# Fitting a nanobody to a polar, loop-rich site

The target, poly-beta-1,6-N-acetyl-D-glucosamine N-deacetylase from Pseudomonadota, poses a problem of mixed chemistry. Its site is built largely of loops, with aromatic and aliphatic groups scattered among hydroxyls and charges of both signs. A binder must cover the nonpolar patches while compensating polar groups for the water they lose.

All structures and binding effects described here come from computation rather than experiment.

Target sequence: MNTWIFSLCCALLMLACPPARAEMPAMEPNVVVLVYHRFASTVDSTMTVRMQTFEAHLQAIEAAGYRIVPLADILRWHQGEQDALPGKAVAITVDDGHRSVYETLWPALRGRHVPVTLFVYPSAISNAAYAMTWPQLRALARTGQFDVQAHTYWHPNFRVERMHRSTDDFVKFARDQLRRAKVRIETEIGVRVHLLAWPFGIHDPELERIAREEGYTAAFTLDAQPLRASQPAMALPRYLITDGCGARCMTNILNAAEGNHE

Starting nanobody: QVQLQESGGGSVQPGGSLTLSCAASGYFEYYYEFGWFRQAPGKENEGVAAINLFFGITTYADSVKGRFTISRDNAKDTVYLRMNSLKPEDTAIYYCASEYTGGEHSGEYQYWGQGTQVTVSS

Computed backbone of the complex, before any changes:
Amino acid sequence: MNTWIFSLCCALLMLACPPARAEMPAMEPNVVVLVYHRFASTVDSTMTVRMQTFEAHLQAIEAAGYRIVPLADILRWHQGEQDALPGKAVAITVDDGHRSVYETLWPALRGRHVPVTLFVYPSAISNAAYAMTWPQLRALARTGQFDVQAHTYWHPNFRVERMHRSTDDFVKFARDQLRRAKVRIETEIGVRVHLLAWPFGIHDPELERIAREEGYTAAFTLDAQPLRASQPAMALPRYLITDGCGARCMTNILNAAEGNHE
Amino acid sequence: QVQLQESGGGSVQPGGSLTLSCAASGYFEYYYEFGWFRQAPGKENEGVAAINLFFGITTYADSVKGRFTISRDNAKDTVYLRMNSLKPEDTAIYYCASEYTGGEHSGEYQYWGQGTQVTVSS
Repeated sequence: MNTWIFSLCCALLMLACPPARAEMPAMEPNVVVLVYHRFASTVDSTMTVRMQTFEAHLQAIEAAGYRIVPLADILRWHQGEQDALPGKAVAITVDDGHRSVYETLWPALRGRHVPVTLFVYPSAISNAAYAMTWPQLRALARTGQFDVQAHTYWHPNFRVERMHRSTDDFVKFARDQLRRAKVRIETEIGVRVHLLAWPFGIHDPELERIAREEGYTAAFTLDAQPLRASQPAMALPRYLITDGCGARCMTNILNAAEGNHE
Repeated sequence: QVQLQESGGGSVQPGGSLTLSCAASGYFEYYYEFGWFRQAPGKENEGVAAINLFFGITTYADSVKGRFTISRDNAKDTVYLRMNSLKPEDTAIYYCASEYTGGEHSGEYQYWGQGTQVTVSS
């Protein structure tokens, strides 16, 4: 029996192994996803952030050595592409499709390298006075600075809607919400929609299964913690940002992402 | 049917206190946010305080921080504005407003009370 075959296989395996210490970082990158809703010069709701507060956040992110990256880069990294991110990455997301994204945020971001992902619910777009129009959303998408993704069709509270339906009727309802949002945004904007923000951060295994079946590849919550490779794709965390969170608050969020700072 | 009813307005001396109430009807689990707004004679309507019922977040205009407190009582379906250290410039009609999450047009203050007068004069 041939000891020679065994010895040759061992030698080939040893030669095929790349050095483990190539120029790659030794640690998982620090990843933070932020969610905003509305922008103004004054605070007129709990979800409104003043532009001066938002500018202080951008300065704190830069001062902490973070790069603001497209959410898509975070998703490629989460899916296994090891070189997709710098060691410190922040993504900016905005929920609801409020008109202040077009009227206030975009003018402040024009010509700056600040990519933004928008999660919108189509029922309000070109329909409610507080929301953007489809032409405005298309204008944002054409800049390459804004990515438009789904926030269900009309932003239900799934906990409340479940209380008023049989199990089968709720599944049909949830599927309709997810499918109609994807179809409408793809039709109006001409982009692939595969990212979801859960209304109110409400999700469960059934909702996650339905979202996967409807072609969503990742979904985002409001669980305030850093984003890690180990977290499930249908429940990725985000920090809800309000005007009460200034530069010090932002710095604390970023420091917590860096691990052993307890 | 969503209805908001303010109460607790009146006249006080400078430095005095008042508590406004906003009683909400309808299906209370559908309320997302309450705001207090005020309009003084010859001035624009301005936001004073807001409370998010889902996230428990409060916010205040700079002019009232440290003097006014917004709160809720879940058992009474009521939102309060406790106003301390009142000044003549706080004189206004105060309105309660709410965002109700039922239906396809949620995302703004849809419902408004009739207003209650607060007068602060020496």

Residues are numbered sequentially along each chain, without an antibody numbering scheme. Each candidate is made from the incumbent, the best design so far, and compared with it.

## CDR2 and its neighboring loops

What does T59N+T101N do to the starting design? Predicted affinity increases, and the candidate becomes the incumbent. In CDR2, Asn59 keeps threonine's contacts with target Val43 and Thr46 and adds a hydrogen bond to the Ser45 backbone. In CDR3, Asn101 trades contact with target Phe200 for a bond to the His155 backbone, while binder Glu104 gains a salt bridge to target Arg180. Amides suit exposed backbone, but neither edit can be credited alone.

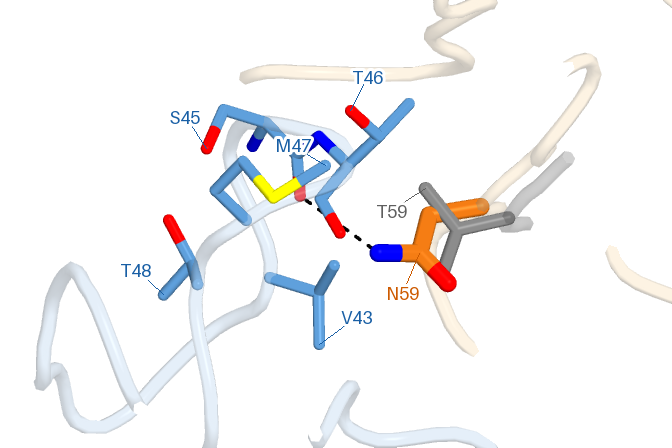
T59N beside target Val43, Ser45 and Thr46, with the old side chain gray, the new one orange and target residues blue. Each close-up shows one of several predicted models, with close polar atoms joined by dashes; the text goes by what most predictions agree on, which may be fewer bonds.

How does F54L fare in CDR2? It ranks about level, so the incumbent stays. Binder Phe54 lies against target Phe200 and Ile202, whereas leucine reaches only Phe200. A smaller hydrophobic group appears adequate here.

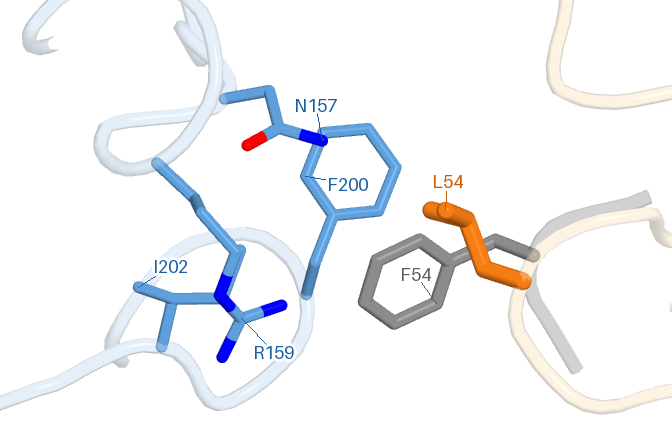
F54L near target Phe200 and Ile202.

What follows from enlarging a CDR1 ring with Y30W? The candidate ranks lower. Binder Tyr30 touches target Val160 and hydrogen-bonds to His164, but tryptophan finds no lasting partner. Binder Asn101 also loses its bond to target His155, suggesting that the bulkier ring disturbs the wider fit.

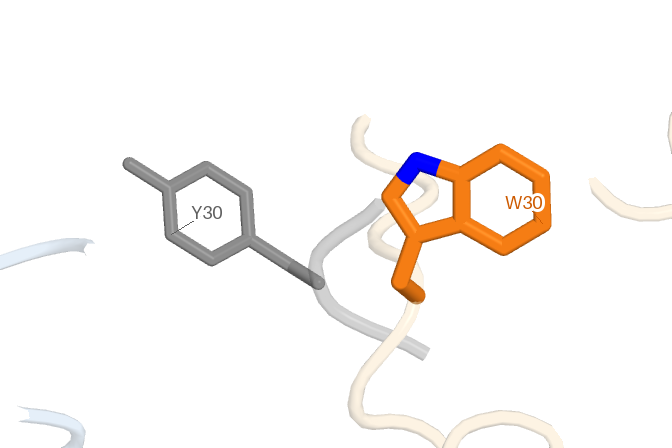
Y30W, with the old binder overlaid on the new pose and no target residue near enough to draw.

Where does A50G+N52Q place? It is inferior by the score. In CDR2, Gly50 gives up alanine's contact with target Ser45, while Gln52 keeps asparagine's contact with target Thr46 and extends to Met47. The salt bridge from binder Glu99 to target Arg38 disappears, a loss that may outweigh the added reach.

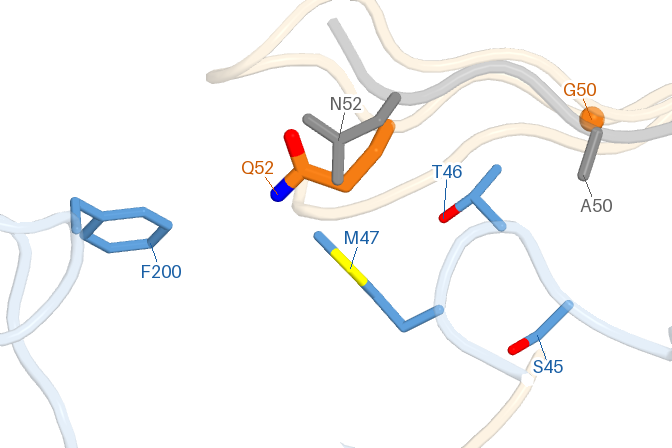
A50G+N52Q beside target Ser45, Thr46 and Met47.

## CDR3 and CDR1

What is the effect of Y109M in CDR3? Predicted affinity decreases. Binder Tyr109 rests on target Ser45, whereas methionine makes no stable contact, and the bond from binder Asn101 to target His155 is again lost. The cost may lie in such indirect shifts more than in the missing ring.

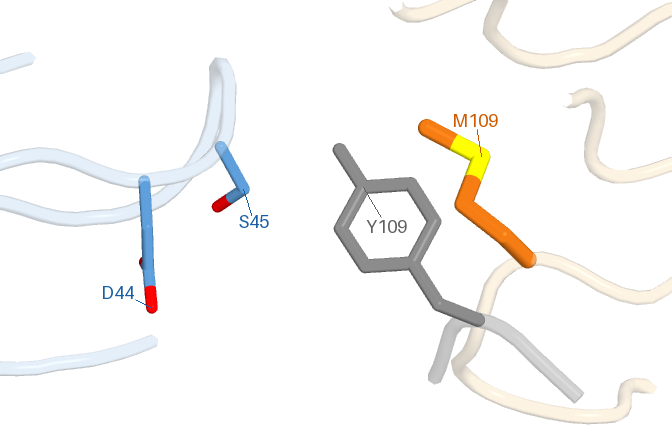
Y109M near target Asp44 and Ser45.

How does the CDR1 pair Y32M+E33R compare? It ranks far lower. In the incumbent, Tyr32 meets target Phe200, and binder Glu33 hydrogen-bonds to both the backbone and side chain of target Thr46. The candidate cannot be placed reliably, so its contacts are unknown. Arginine cannot replace a carboxylate as a hydrogen-bond acceptor, a plausible cause that this pair does not isolate.

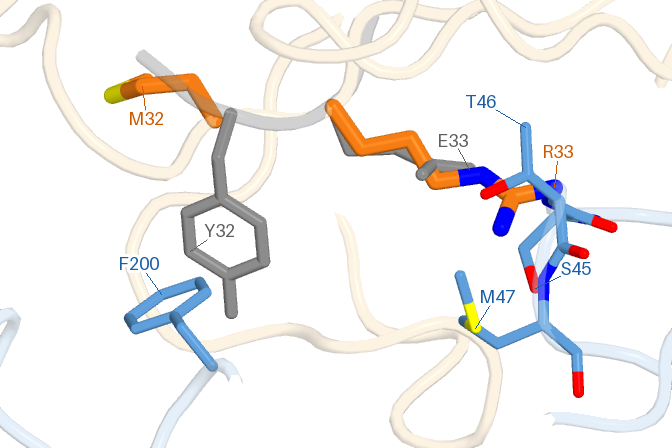
Y32M+E33R overlaid on the earlier design's pose, near target Thr46 and Phe200.

What happens when E108G removes a CDR3 side chain? The predicted effect is positive, and the edit is carried forward. Binder Glu108 forms salt bridges with target Arg38 and Arg99, bonds to His98 and touches Tyr130, but also sits near the negatively charged Asp44. Glycine merely grazes target Arg38 and Tyr130. Repulsion and the cost of stripping water from the carboxylate may exceed what those salt bridges repay.

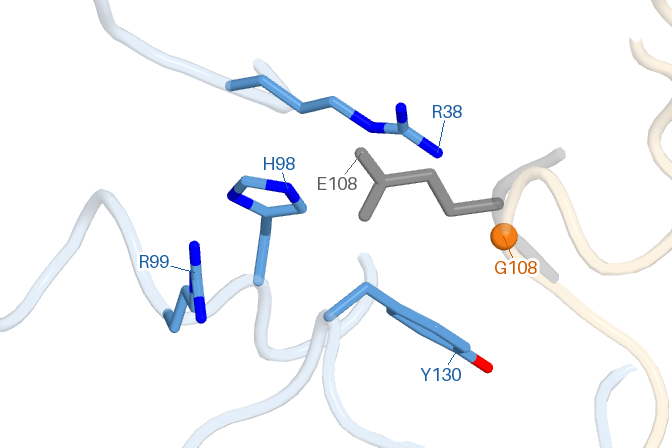
E108G among target Arg38, His98, Arg99 and Tyr130.

And G102W+E104K, in the same loop? Predicted affinity is much lower. Trp102 reaches target Val160 and His164, where glycine only skims Trp154. Lys104, however, loses glutamate's salt bridge to target Arg180, its packing against Tyr153 and Trp154, and its backbone bond to Ser123. Reversing the charge near an arginine is a likely liability, though the tryptophan may share the blame.

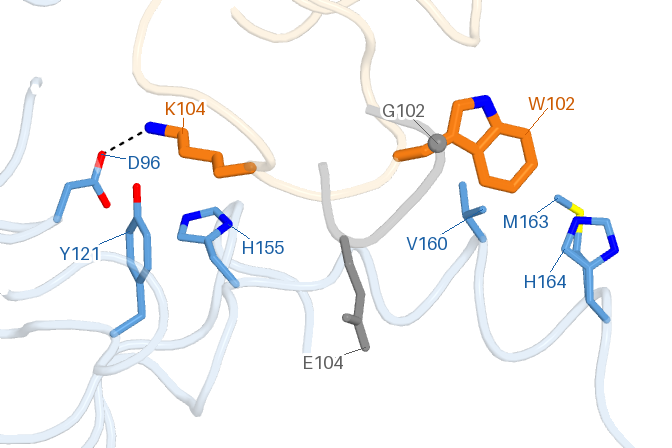
G102W+E104K near target Tyr121, His155, Val160 and His164, with the old binder overlaid on the new pose.

## Around target Thr46 and Phe200

What comes of Y32V+N59T? The candidate is superior by the score and becomes the incumbent. Val32 preserves tyrosine's contact with target Phe200. The restored Thr59 gives up the bond to target Ser45 and touches Thr46 as well as Val43. These modest differences do not clearly explain the gain or assign it to either edit.

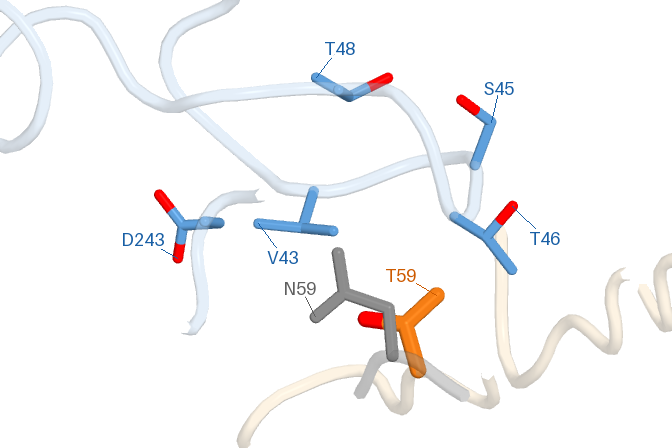
N59T beside target Val43, Ser45 and Thr46.

What if E33T+T59S shortens two side chains here? Predicted affinity decreases sharply. Thr33 loses both of glutamate's hydrogen bonds to target Thr46, and binder Ser59 retains contact with that residue but loses target Val43. Both candidates that replace binder Glu33 fall steeply, suggesting that its reach and acceptor oxygens matter, although each carries a second edit.

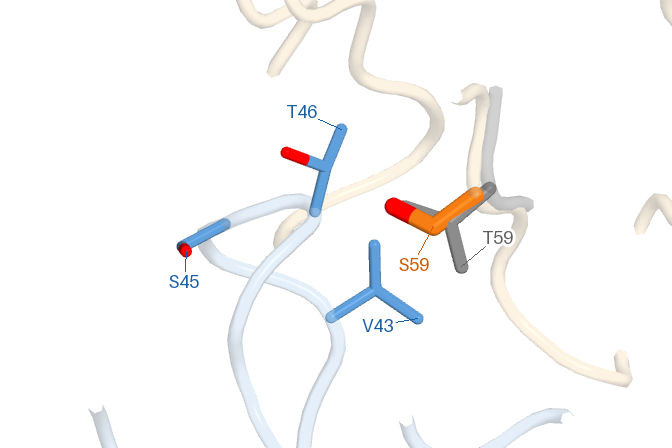
T59S beside target Val43, Ser45 and Thr46.

How does F54M+Y109S rank? About level with the incumbent, which stays. Met54 holds target Phe200 but loses Ile202, while binder Phe55 shifts from target Met47 toward Phe200. Binder Tyr109 now only brushes target Asp44 and Ser45, so serine's lack of contact may cost little.

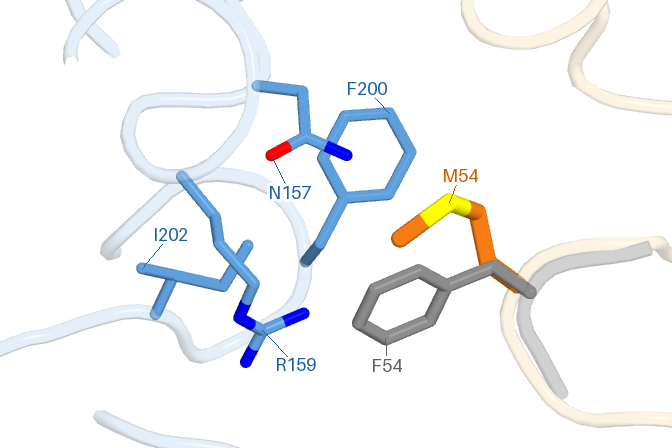
F54M near target Phe200 and Ile202.

What do the two rings of N101Y+G108Y bring? The predicted effect is neutral, and neither is kept. Tyr101 exchanges asparagine's contacts with target His155 and Phe200 for packing across Trp154, Pro156 and Val160, plus hydrogen bonds to Glu161 and the Asn157 backbone. Binder Tyr108 settles against target Arg38. Binder Glu104 loses contact with target Ser123 and Tyr153, which may offset these gains.

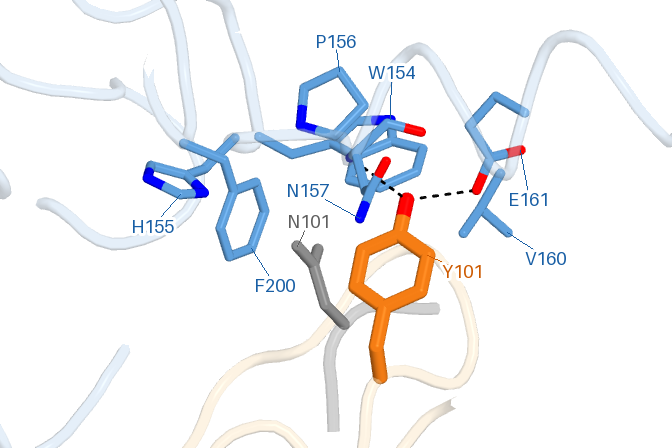
N101Y among target Trp154, Pro156, Asn157, Val160 and Glu161.

How does F54L behave on this later incumbent? Predicted affinity is again about the same, and Phe54 stays. Leucine keeps target Phe200 and loses Ile202, while binder Phe55 also meets Phe200, perhaps compensating.

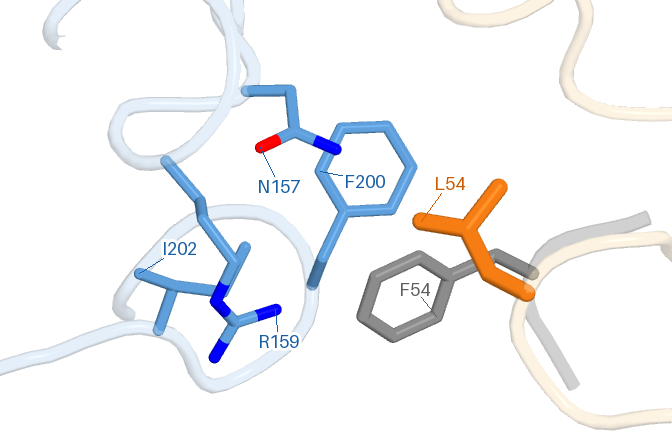
F54L in the later design, near target Phe200 and Ile202.

## CDR3 around target Tyr130 and Trp154

What results from G107I? The candidate is comparable by the score and is not adopted. Glycine lightly touches target Tyr121 and Tyr130, whereas isoleucine sits against Tyr121 and Ser123. Binder Glu104 and Ser106 lose their backbone hydrogen bonds to the target, so the new packing may simply replace older interactions.

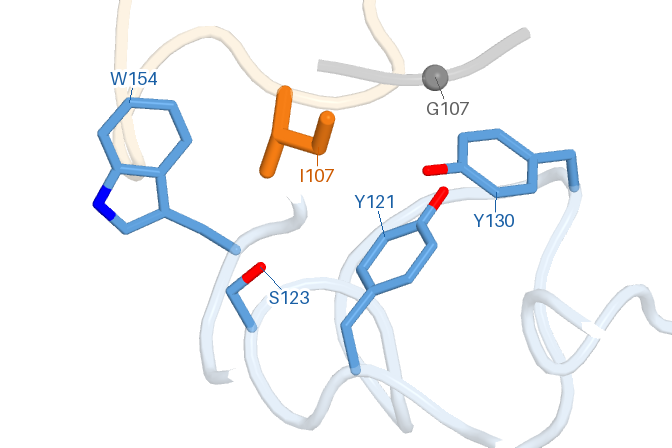
G107I near target Tyr121, Ser123 and Tyr130, with the old binder overlaid on the new pose.

What about Y30G+S106F, which removes a ring from CDR1 and adds one to CDR3? Predicted affinity holds about steady, leaving the incumbent in place. Gly30 loses tyrosine's contacts with target Val160 and Glu161. Binder Phe106 keeps serine's backbone bond to target Tyr130 and adds packing against Tyr121 and His155. The edits may cancel, or each may matter little.

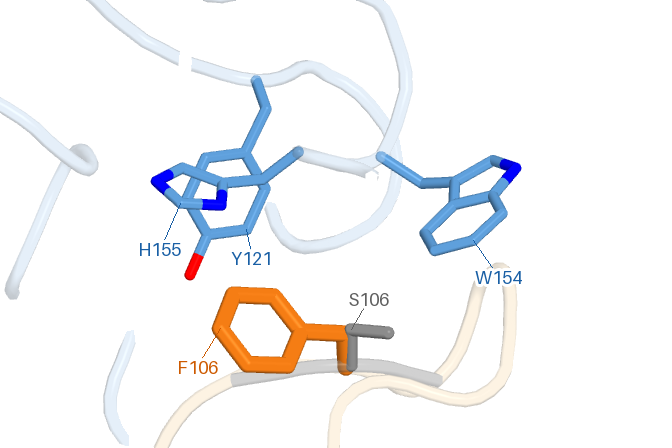
S106F near target Tyr121, Trp154 and His155.

How does G108S compare? It ranks about the same, so glycine stays. Serine turns glancing contacts into a hydrogen bond with target Arg38 and packing against Tyr130, while binder Glu104 loses its bond to target Ser123. A small neutral side chain appears acceptable here.

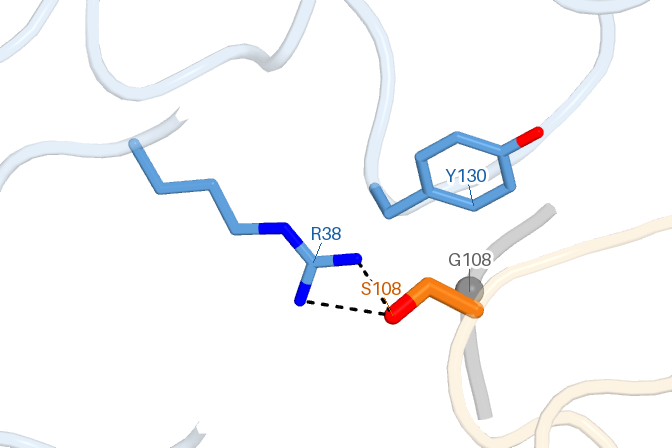
G108S beside target Arg38 and Tyr130.

What does N101G+G108E do? The predicted effect is negative. Gly101 loses asparagine's bond to target His155 and its contact with Phe200. Binder Glu108 returns to lie against target Tyr130 without its former salt bridges. The decline fits the earlier benefit of removing that glutamate, though either edit could contribute.

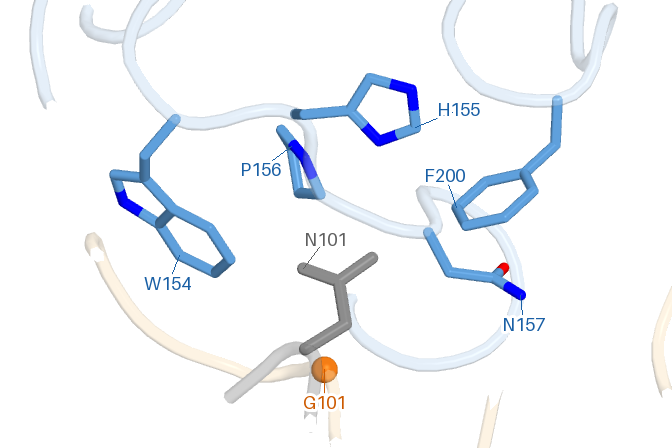
N101G near target Trp154, His155 and Phe200.

## The whole interface

The best design carries Y32V+T101N+E108G, with position 59 back at threonine. It ranks far higher than the start, and its interface is predicted with confidence.

Final nanobody: QVQLQESGGGSVQPGGSLTLSCAASGYFEYYVEFGWFRQAPGKENEGVAAINLFFGITTYADSVKGRFTISRDNAKDTVYLRMNSLKPEDTAIYYCASEYNGGEHSGGYQYWGQGTQVTVSS

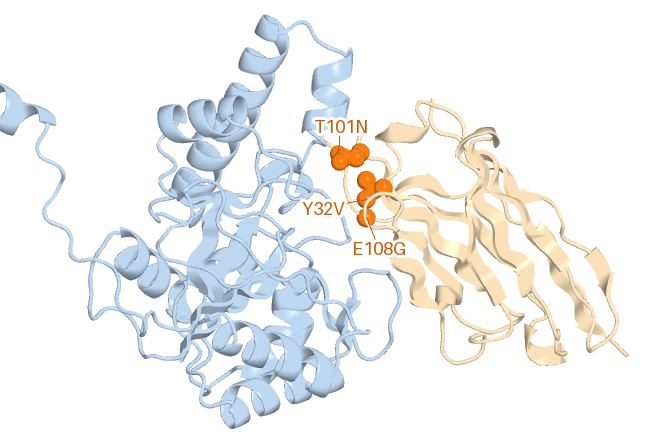
The final complex, with the target pale blue, the binder pale orange and side chains that differ from the start as orange spheres.

The predictions favor acidic side chains with well-placed partners: binder Glu33 at target Thr46, binder Glu99 at target Arg38, and binder Glu104 at target Arg180. At binder position 101, asparagine suits the target's His155 backbone, and tyrosine with its alternative bonds is tolerated in a paired edit.

They also favor hydrophobic cover, with binder Val32 and Phe54 on target Phe200, and binder Phe55 against target Met47, Leu222 and Leu240. Leucine serves about equally at position 54. Binder Asn52, Ile57 and Thr59 surround target Thr46, and position 108 fares best uncharged, as glycine or serine.

The predictions argue against glutamate at 108, tryptophan at 30, methionine at 109 and the A50G+N52Q pair, and most strongly against the pairs that replace Glu33 or Glu104. Added CDR3 bulk brings no predicted gain in these candidates, so any new contact should be weighed against those it displaces.